Mutating an antibody Fv against bleomycin resistance protein

A tyrosine in a loop of bleomycin resistance protein stood out in this site, touched by both chains of the starting antibody. The structures were computed rather than measured, and every verdict on binding rests on a prediction of the interface.

Target sequence: MNFNKTIPELSVFDINKSKNFYLNVLGAKIEYERQEDKFVFLSLEENQLMLEEIHDNGWNIGELTYPLGQGINISLEIKNVDSIYQRVKEHNITLYRDMKISHYTGANEIIKQKEFLLQDPNGYLLRLTN

Starting Fv: VH: QVQLQHSGGGLEQPGGSLRISCAASGFSFRSYGSSWVRQAPGKGLQWVSTIRSRGGRTHYADSVRGRFTVSRDTSKNMVYLQMNSLRVEDTALYYCVKGRAFLDFWGQGTLVTVSS VL: DIQMTQSPATLSVSPGETVTLSCRASQSVGSALAWYRHKAGQAPMILVSGATYPESGAPARFSGSGYGTEFTLTITSLQSEDFAVYYCLQIYSEAPTFGQGTKVEVK

Backbone model:
């Protein structure tokens, strides 16, 4: 397995609740996990993320309170943004920002960029874009 | 399977003391914080206190600060609420609640009655 | 403390109807808001966390929206178990506070 040069590790409140969101809503897959550590390595297309449930020996600076990830948002490049958008709607999850379609001129064509934003169960702000 | 089992409720006089407790199974209070929430007769829900998993830090509603103490025994997987200097307005159904952020899972509650 | 105000206080509706419950915070709580259903004789049940995230144990007919100070819970196609009291809760501050509740009752 090829590891990306940057792989975020997100602390989460509940590993099973977070896995349900990333696997069943976003369509990520588990590349591997260490259940005894409540840790999972996920991929979604070529995006890679690690999740680990909060614990006393975790590498966290300061107290963790909802929403997690204050001051960041994570951009995920997804070829089929519409498919994930439909699953989010089917799960009755309200978006942080609804689908936006932007147009710009590339070489010899008009390029459509589609993106929307939502929070995961921990409050991390995710941007899904093509 | 997550379960929260209450004990220790009852009747007490104003100025008295009472301890209520909550036993957990299916998770550890070492790993999860807990909160006490109460509901007085005919009233809504009121947060009372929280003990966090990390460091065991405690927080209290103004109405109970200095009178109530939340604590835990992680070896027995128990949370306690020691209630001192009880007042009639402390009469309520007291819920033990599991959660690190939101109040995710609630016990069935135990009744505390404070009356002359 | 952050005051949470729910409206309406009571709502009389028929089974199968769609309803929207409101919750207003006295200051911004961002997305740090949850909704609970409290049926008589039972423990409260979390329905929505983070203002918009449906909890796994909650029926799909519940959805939440809002950010900052204004929040709503929508219940589509009310069922018999949905006649209950609903509470919003903020956890933005170290002193969490509930709204006073909205009672949803059969017409």
């Amino acid at each position: 397995m090829n590891f990306n040069k940057t792989i975020p590790e997100l602390s989460v409140f509940d590993i099973n609740k977070s896995k349900n969101f990333y696997l069943n809503v976003l369509g990520a897959k588990i590349e591997y996990e260490r259940q005894e550590d409540k840790f999972v390595f996920l991929s979604l297309e070529e995006n890679q993320l690690m999740l680990e449930e909060i614990h006393d020996n975790g590498w966290n600076i300061g107290e963790l309170t909802y929403p997690l990830g204050q001051g960041i948002n994570i951009s995920l490049e997804i070829k089929n943004v519409d498919s994930i958008y439909q699953r989010v709607k089917e799960h009755n999850i309200t978006l942080y920002r609804d689908m936006k379609i932007s147009h710009y001129t590339g070489a010899n064509e008009i390029i459509k960029q589609k993106e929307f934003l939502l929070q995961d169960p921990n409050g991390y702000l995710l941007r899904l874009t093509n | 399977q997550v379960q929260l089992q209450h004990s220790g409720g009852g009747l007490e006089q104003p100025g008295g003391s009472l301890r209520i407790s909550c036993a957990a199974s299916g998770f550890s209070f070492r790993s999860y914080g807990s909160s006490w929430v109460r509901q007085a007769p005919g009233k809504g829900l009121q947060w009372v206190s929280t003990i966090r998993s990390r460091g065991g830090r405690t927080h209290y509603a103004d109405s109970v600060r200095g009178r109530f103490t939340v604590s835990r025994d992680t070896s027995k997987n128990m949370v306690y609420l020691q209630m001192n200097s009880l007042r009639v307005e402390d009469t309520a159904l007291y819920y033990c609640v599991k959660g690190r952020a939101f109040l995710d899972f609630w016990g069935q509650g135990t009744l505390v009655t404070v009356s002359s | 403390d952050i005051q949470m105000t729910q409206s309406p206080a009571t709502l009389s509706v028929s089974p199968g109807e769609t309803v929207t419950l409101s919750c207003r915070a006295s200051q911004s709580v961002g997305s740090a808001l949850a909704w609970y259903r409290h049926k008589a004789g039972q423990a409260p049940m979390i329905l929505v966390s983070g203002a918009t995230y449906p909890e796994s144990g909650a029926p799909a007919r519940f959805s939440g929206s809002g950010y900052g100070t204004e929040f709503t819970l929508t219940i589509t196609s009310l069922q018999s178990e949905d006649f209950a009291v609903y509470y919003c809760l903020q956890i933005y501050s170290e002193a969490p506070t509930f709204g006073q509740g909205t009672k949803v009752e059969v017409k």

Antibody residues are marked HC (heavy chain) or LC (light chain), numbered sequentially along each chain. Unmarked residues are the target's.

That tyrosine, Tyr66, lay against HC Phe102, LC Ala32 and LC Ile91. The heavy chain also met Phe13 and Glu63, while CDR-L2 reached the helix bearing Lys17 and Phe21. Each candidate was made from, and compared with, the baseline, the best design up to that point.

With LC Ile91Tyr, in CDR-L3, the modelled interface deteriorated sharply. The isoleucine had rested against Tyr66, but the candidate could not be placed reliably on the target. A rigid aromatic ring may have been too bulky there.

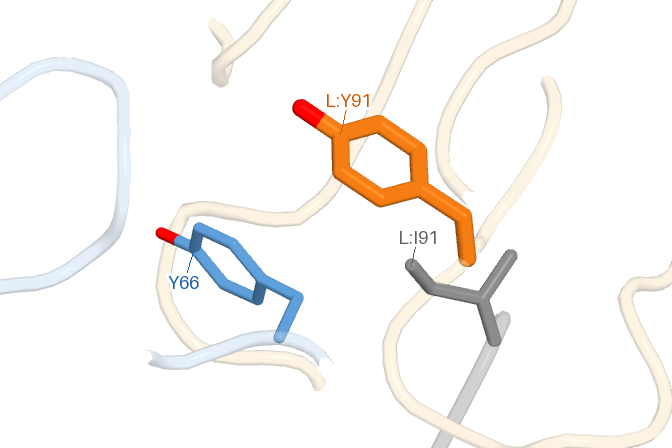
LC Ile91Tyr beside target Tyr66, with the old side chain gray, the new one orange and target residues blue. Only one of the repeated predictions is pictured each time, with dashes for its possible hydrogen bonds; some don't hold up in repeat predictions, and the text doesn't count them.

LC Ser31Leu, in CDR-L1, was computed to be about neutral. Serine had hydrogen-bonded to Tyr66 and Gln119, whereas leucine simply leaned on Gln119. LC Tyr53 gained a bond to the Gln119 backbone as framework contacts with Thr94 and Tyr96 disappeared, so gains and losses may have cancelled. The baseline stayed.

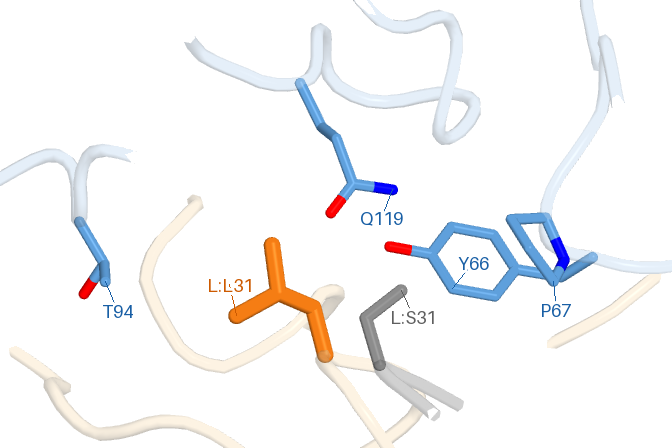
LC Ser31Leu with target Tyr66, Pro67, Thr94 and Gln119.

HC Ser31Thr and LC Thr52Gln together improved the modelled interface. In CDR-L2, threonine had touched only Thr94; the longer glutamine lay along Ile93 and Thr94 and hydrogen-bonded to the Thr94 backbone, a natural partner for an amide. In CDR-H1, the new threonine grazed Asp56, where serine had made no steady contact. HC Arg30 also gained a salt bridge to Asp56, and LC Tyr53 a bond to the Gln119 backbone, although HC Arg100 lost its bridge to Glu53. Neither mutation could be credited alone, and both entered the baseline.

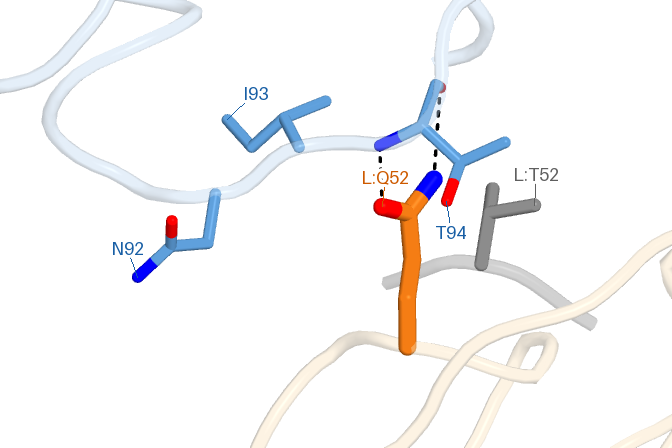
LC Thr52Gln with target Asn92, Ile93 and Thr94.

Pairing LC Ala32Ser with LC Tyr53Lys was computed to be strongly unfavorable, and no dependable complex emerged. The alanine had contacted Tyr66, while the tyrosine had covered Phe21, Asp120 and Pro121 and bonded to the Gln119 backbone. Replacing that ring with a positive charge near Lys17 was a plausible cause, but the serine may have contributed.

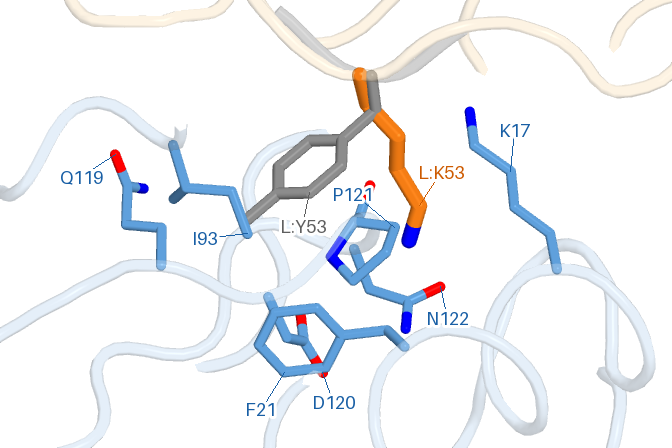
LC Tyr53Lys laid onto the earlier design's pose, with target Lys17, Phe21, Gln119, Asp120 and Pro121.

The modelled interface deteriorated with LC Gln52Tyr. The ring still lay against Ile93 and Thr94, but the hydrogen bond to the Thr94 backbone was gone. Neither threonine nor tyrosine made that bond, which suggested that glutamine's reach and polar tip mattered more than bulk.

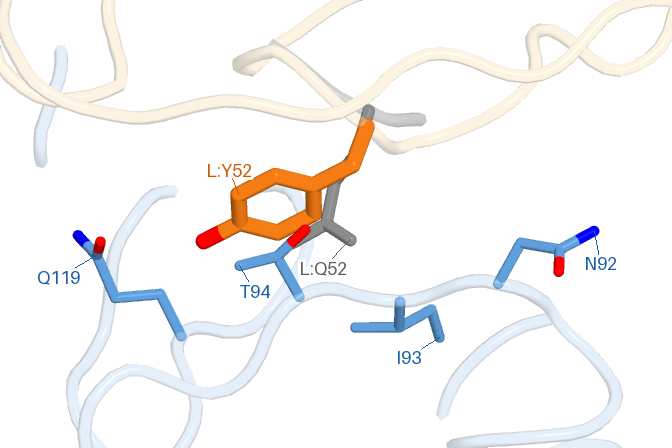
LC Gln52Tyr with target Asn92, Ile93, Thr94 and Gln119.

LC Ile91Lys left the modelled interface essentially unchanged, and the baseline stood. Lysine gave up the isoleucine's contact with Tyr66 and found no steady partner, while HC Arg100 lost a bond to the Ile54 backbone. The Tyr66 contact thus seemed dispensable, and a flexible chain could perhaps swing clear where a tyrosine ring could not.

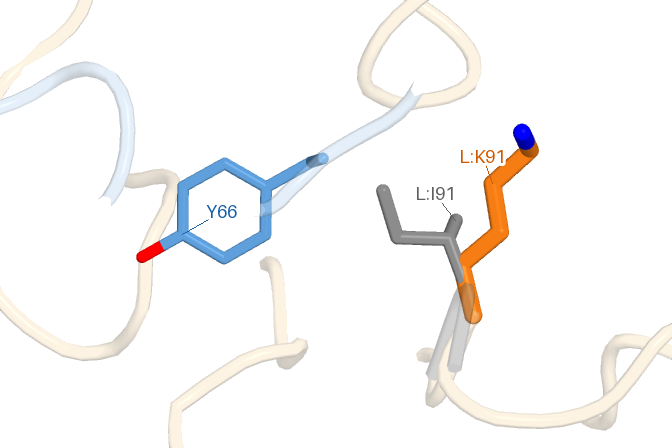
LC Ile91Lys beside target Tyr66.

LC Ser49Thr with LC Gly50Arg made the modelled interface deteriorate severely, leaving no credible binding position. The framework serine had hydrogen-bonded to Lys17, and the CDR-L2 glycine had only brushed Tyr66. Threonine retains a hydroxyl, whereas arginine adds much bulk and a charge, but this pair could not separate their effects.

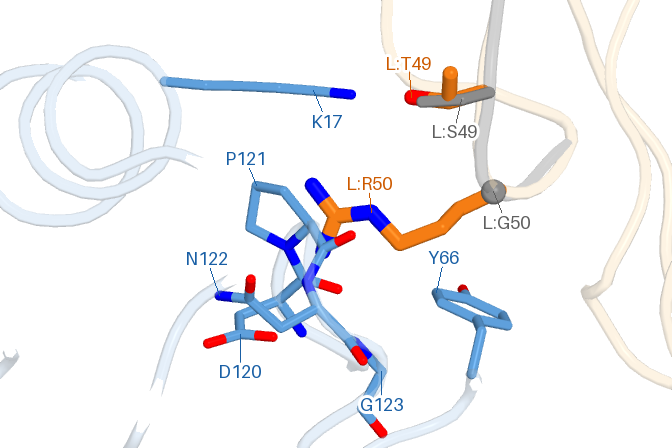
LC Ser49Thr and LC Gly50Arg laid onto the earlier design's pose, with target Lys17, Tyr66, Asp120 and Pro121.

LC Gly50Val alone was computed to be highly unfavorable, and it too lacked a reliable placement. Since valine is uncharged, charge could not explain both results at this position. More likely there was little room for a side chain beside Tyr66, or the loop needed a backbone shape that glycine allows.

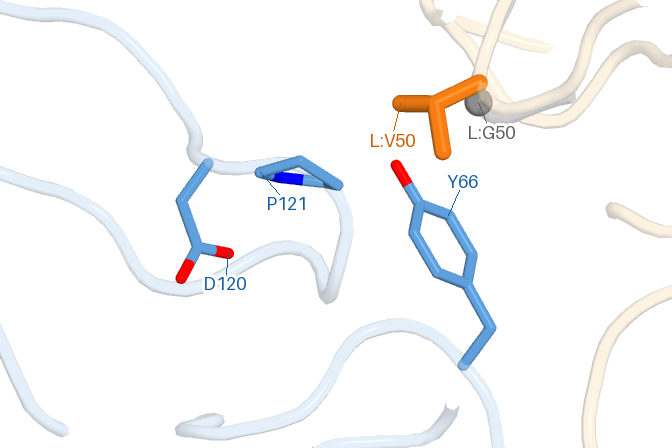
LC Gly50Val with target Tyr66, Asp120 and Pro121.

In CDR-H3, HC Ala101Leu was computed to be unfavorable. Leucine kept the alanine's contact with Phe13 and added Thr65 and Tyr66. Touching more of the target did not help, perhaps because the larger side chain crowded that loop.

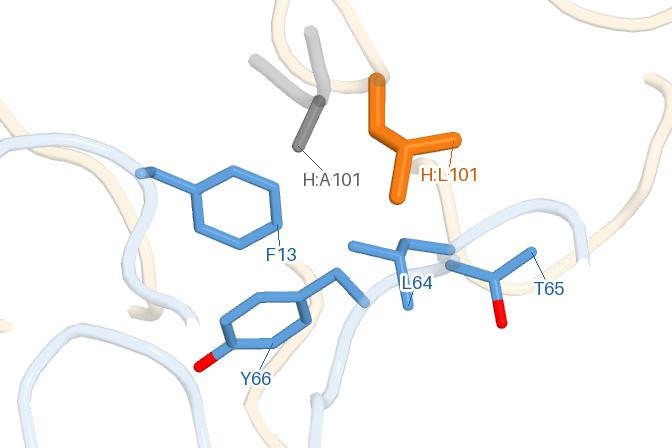
HC Ala101Leu with target Phe13, Leu64, Thr65 and Tyr66.

Under LC Glu55Lys, in CDR-L2, the modelled interface deteriorated drastically. The glutamate had formed a salt bridge with Lys17, and after the charge reversal no trustworthy complex was found. Lysine facing lysine would be expected to turn attraction into repulsion.

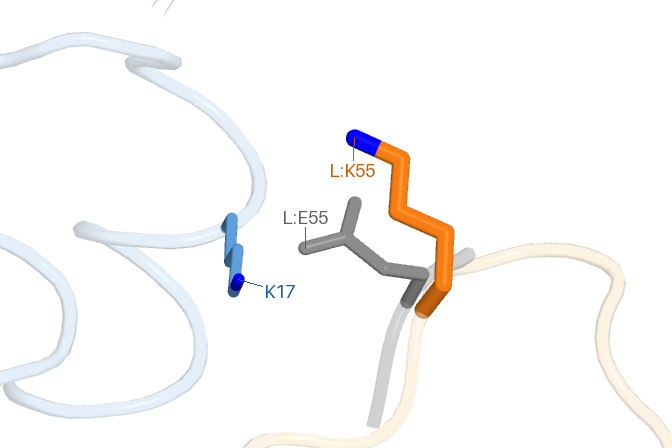
LC Glu55Lys laid onto the earlier design's pose, with target Lys17.

HC Ala101Gly was computed to be favorable and was carried into the baseline. Glycine surrendered the Phe13 contact and only skimmed Thr65, so the benefit apparently lay elsewhere. HC Ser28 gained a hydrogen bond to Asp56, and the HC Ser53 backbone gained one to Glu63. Against that, HC Arg100 left Ile54 and approached the like-charged Lys17, and LC Ala32 lost Tyr66. With glycine ahead of alanine and leucine behind, less bulk seemed to let the heavy chain settle better.

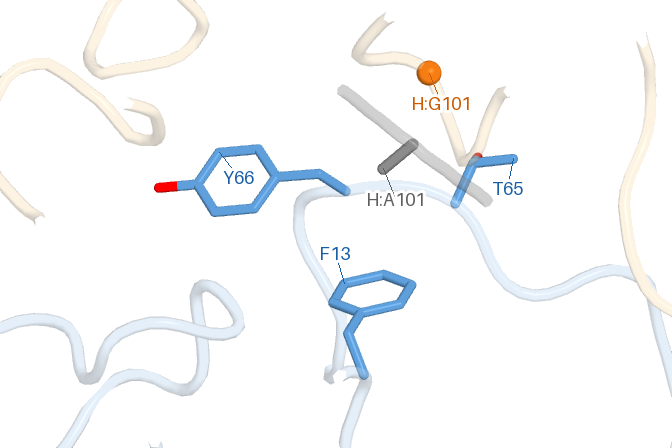
HC Ala101Gly with target Phe13, Thr65 and Tyr66.

Combining HC Arg100Asn and LC Tyr53Phe caused the modelled interface to deteriorate. Asparagine removed the positive charge near Lys17, kept the Phe13 contact and a backbone bond with Tyr66, and added a bond to the Leu64 backbone. Phenylalanine still covered Phe21, Asp120 and Pro121 but, lacking a hydroxyl, lost the bond to Gln119. The LC Pro54 backbone also let go of Lys17. Either mutation could have been responsible.

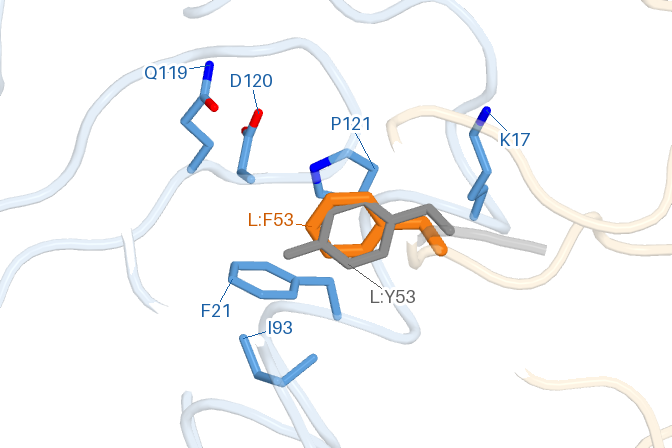
LC Tyr53Phe with target Lys17, Phe21, Gln119, Asp120 and Pro121.

HC Tyr32Phe together with HC Arg100Asn was computed to be unfavorable. In CDR-H1, phenylalanine rested on Ile54 just as tyrosine had. Asparagine again bonded to the Leu64 backbone, this time losing the arginine's contact with Phe13. LC Pro54 again lost its bond to Lys17, and LC Glu55 sat near the like-charged Asp14, hinting at a disturbance that reached the light chain.

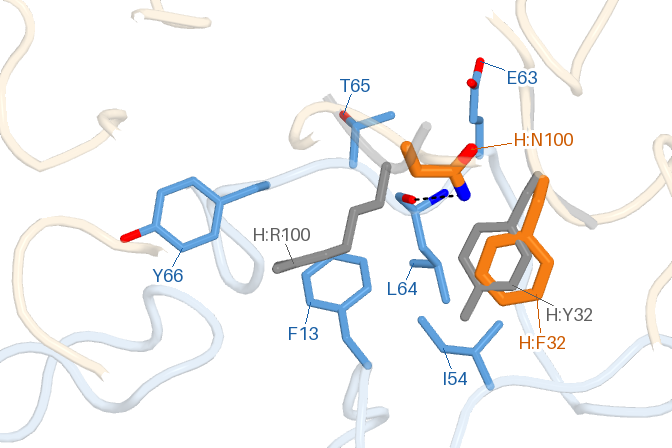
HC Tyr32Phe and HC Arg100Asn with target Phe13, Ile54, Leu64, Thr65 and Tyr66.

LC Glu55Asp was computed to be very unfavorable. Aspartate kept the charge but, one carbon shorter, scarcely reached Lys17, and the salt bridge vanished. HC Ser28 also lost its bond to Asp56, and HC Arg100 its backbone bond with Tyr66. Taken with the lysine result, this implied that the position needed both negative charge and length.

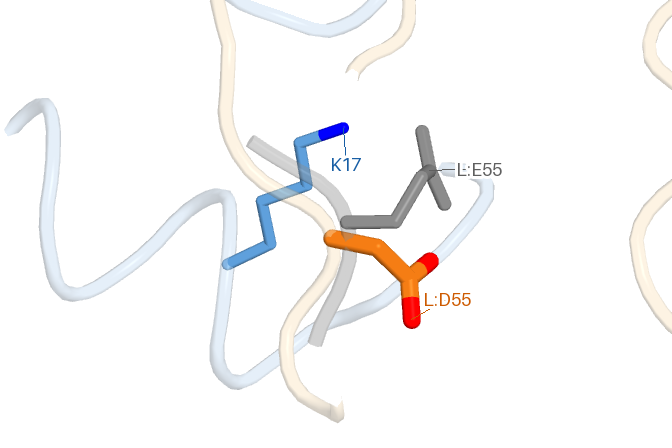
LC Glu55Asp with target Lys17.

The modelled interface deteriorated with LC Pro96Tyr, in CDR-L3. Neither residue made steady contact with the target, so direct contacts offered no explanation. The bonds from HC Ser28 to Asp56 and from HC Arg100 to Tyr66 were lost, possibly because replacing proline reshaped a loop that adjoins the heavy chain.

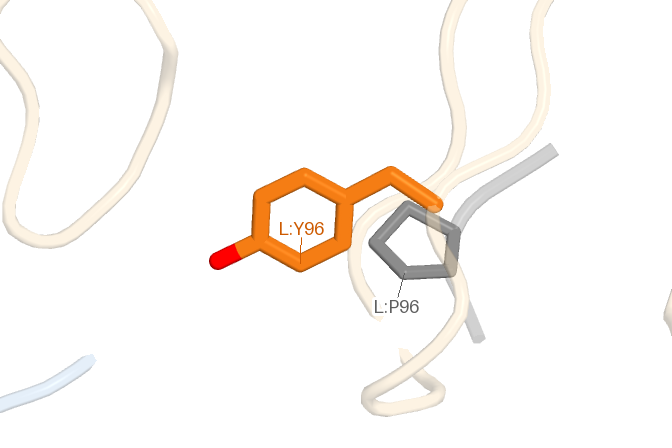
LC Pro96Tyr, with no target residue close enough to be drawn.

HC Ser53Ala with HC Arg100Asn was computed to be unfavorable. In CDR-H2, the backbone bond to Glu63 gave way to a faint touch. Asparagine traded Phe13 for Leu64 and Thr65, and LC Pro54 once more lost Lys17. All three candidates carrying this asparagine shared that loss and fell behind, which cast suspicion on it, though it was never tested alone.

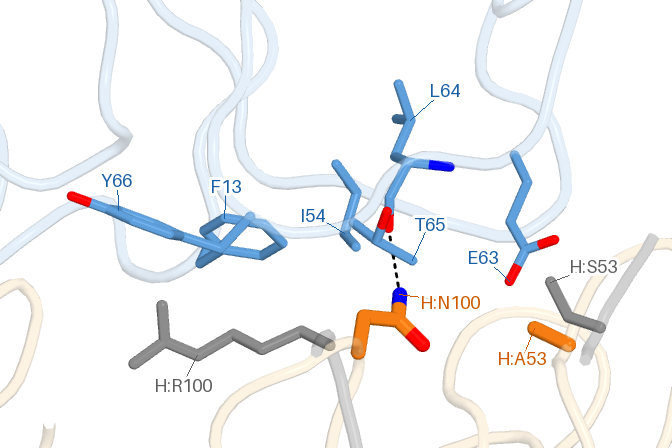
HC Ser53Ala and HC Arg100Asn with target Phe13, Ile54, Glu63, Leu64 and Tyr66.

The best design overall carried HC Ser31Thr, HC Ala101Gly and LC Thr52Gln. Its interface was predicted with confidence and was computed to be far more favorable than the starting one.

Final Fv: VH: QVQLQHSGGGLEQPGGSLRISCAASGFSFRTYGSSWVRQAPGKGLQWVSTIRSRGGRTHYADSVRGRFTVSRDTSKNMVYLQMNSLRVEDTALYYCVKGRGFLDFWGQGTLVTVSS VL: DIQMTQSPATLSVSPGETVTLSCRASQSVGSALAWYRHKAGQAPMILVSGAQYPESGAPARFSGSGYGTEFTLTITSLQSEDFAVYYCLQIYSEAPTFGQGTKVEVK

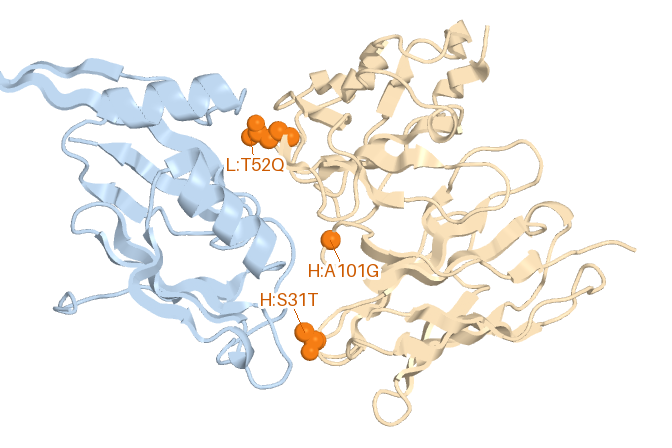
The whole final complex, with the target pale blue, the binder pale orange and side chains that differ from the start as orange spheres.

For this target, the predictions favored LC Glu55 reaching Lys17 with a full-length acidic side chain, LC Gln52 bonding to the Thr94 backbone, and glycine at LC 50 and HC 101, beside the Tyr66 loop. Paired mutations gave weaker support for keeping LC Tyr53 over Phe21 and Pro121 and HC Arg100 against Phe13. In the final model, HC Phe102 lay against Tyr66, HC Arg52 paired with Glu63, and HC Ser28, HC Arg30 and HC Thr31 gave Asp56 polar partners. LC 31 tolerated leucine and LC 91 lysine, without predicted gain. The predictions argued against shortening or reversing the acid facing Lys17, adding bulk at either glycine, and placing tyrosine at LC 52, LC 91 or LC 96.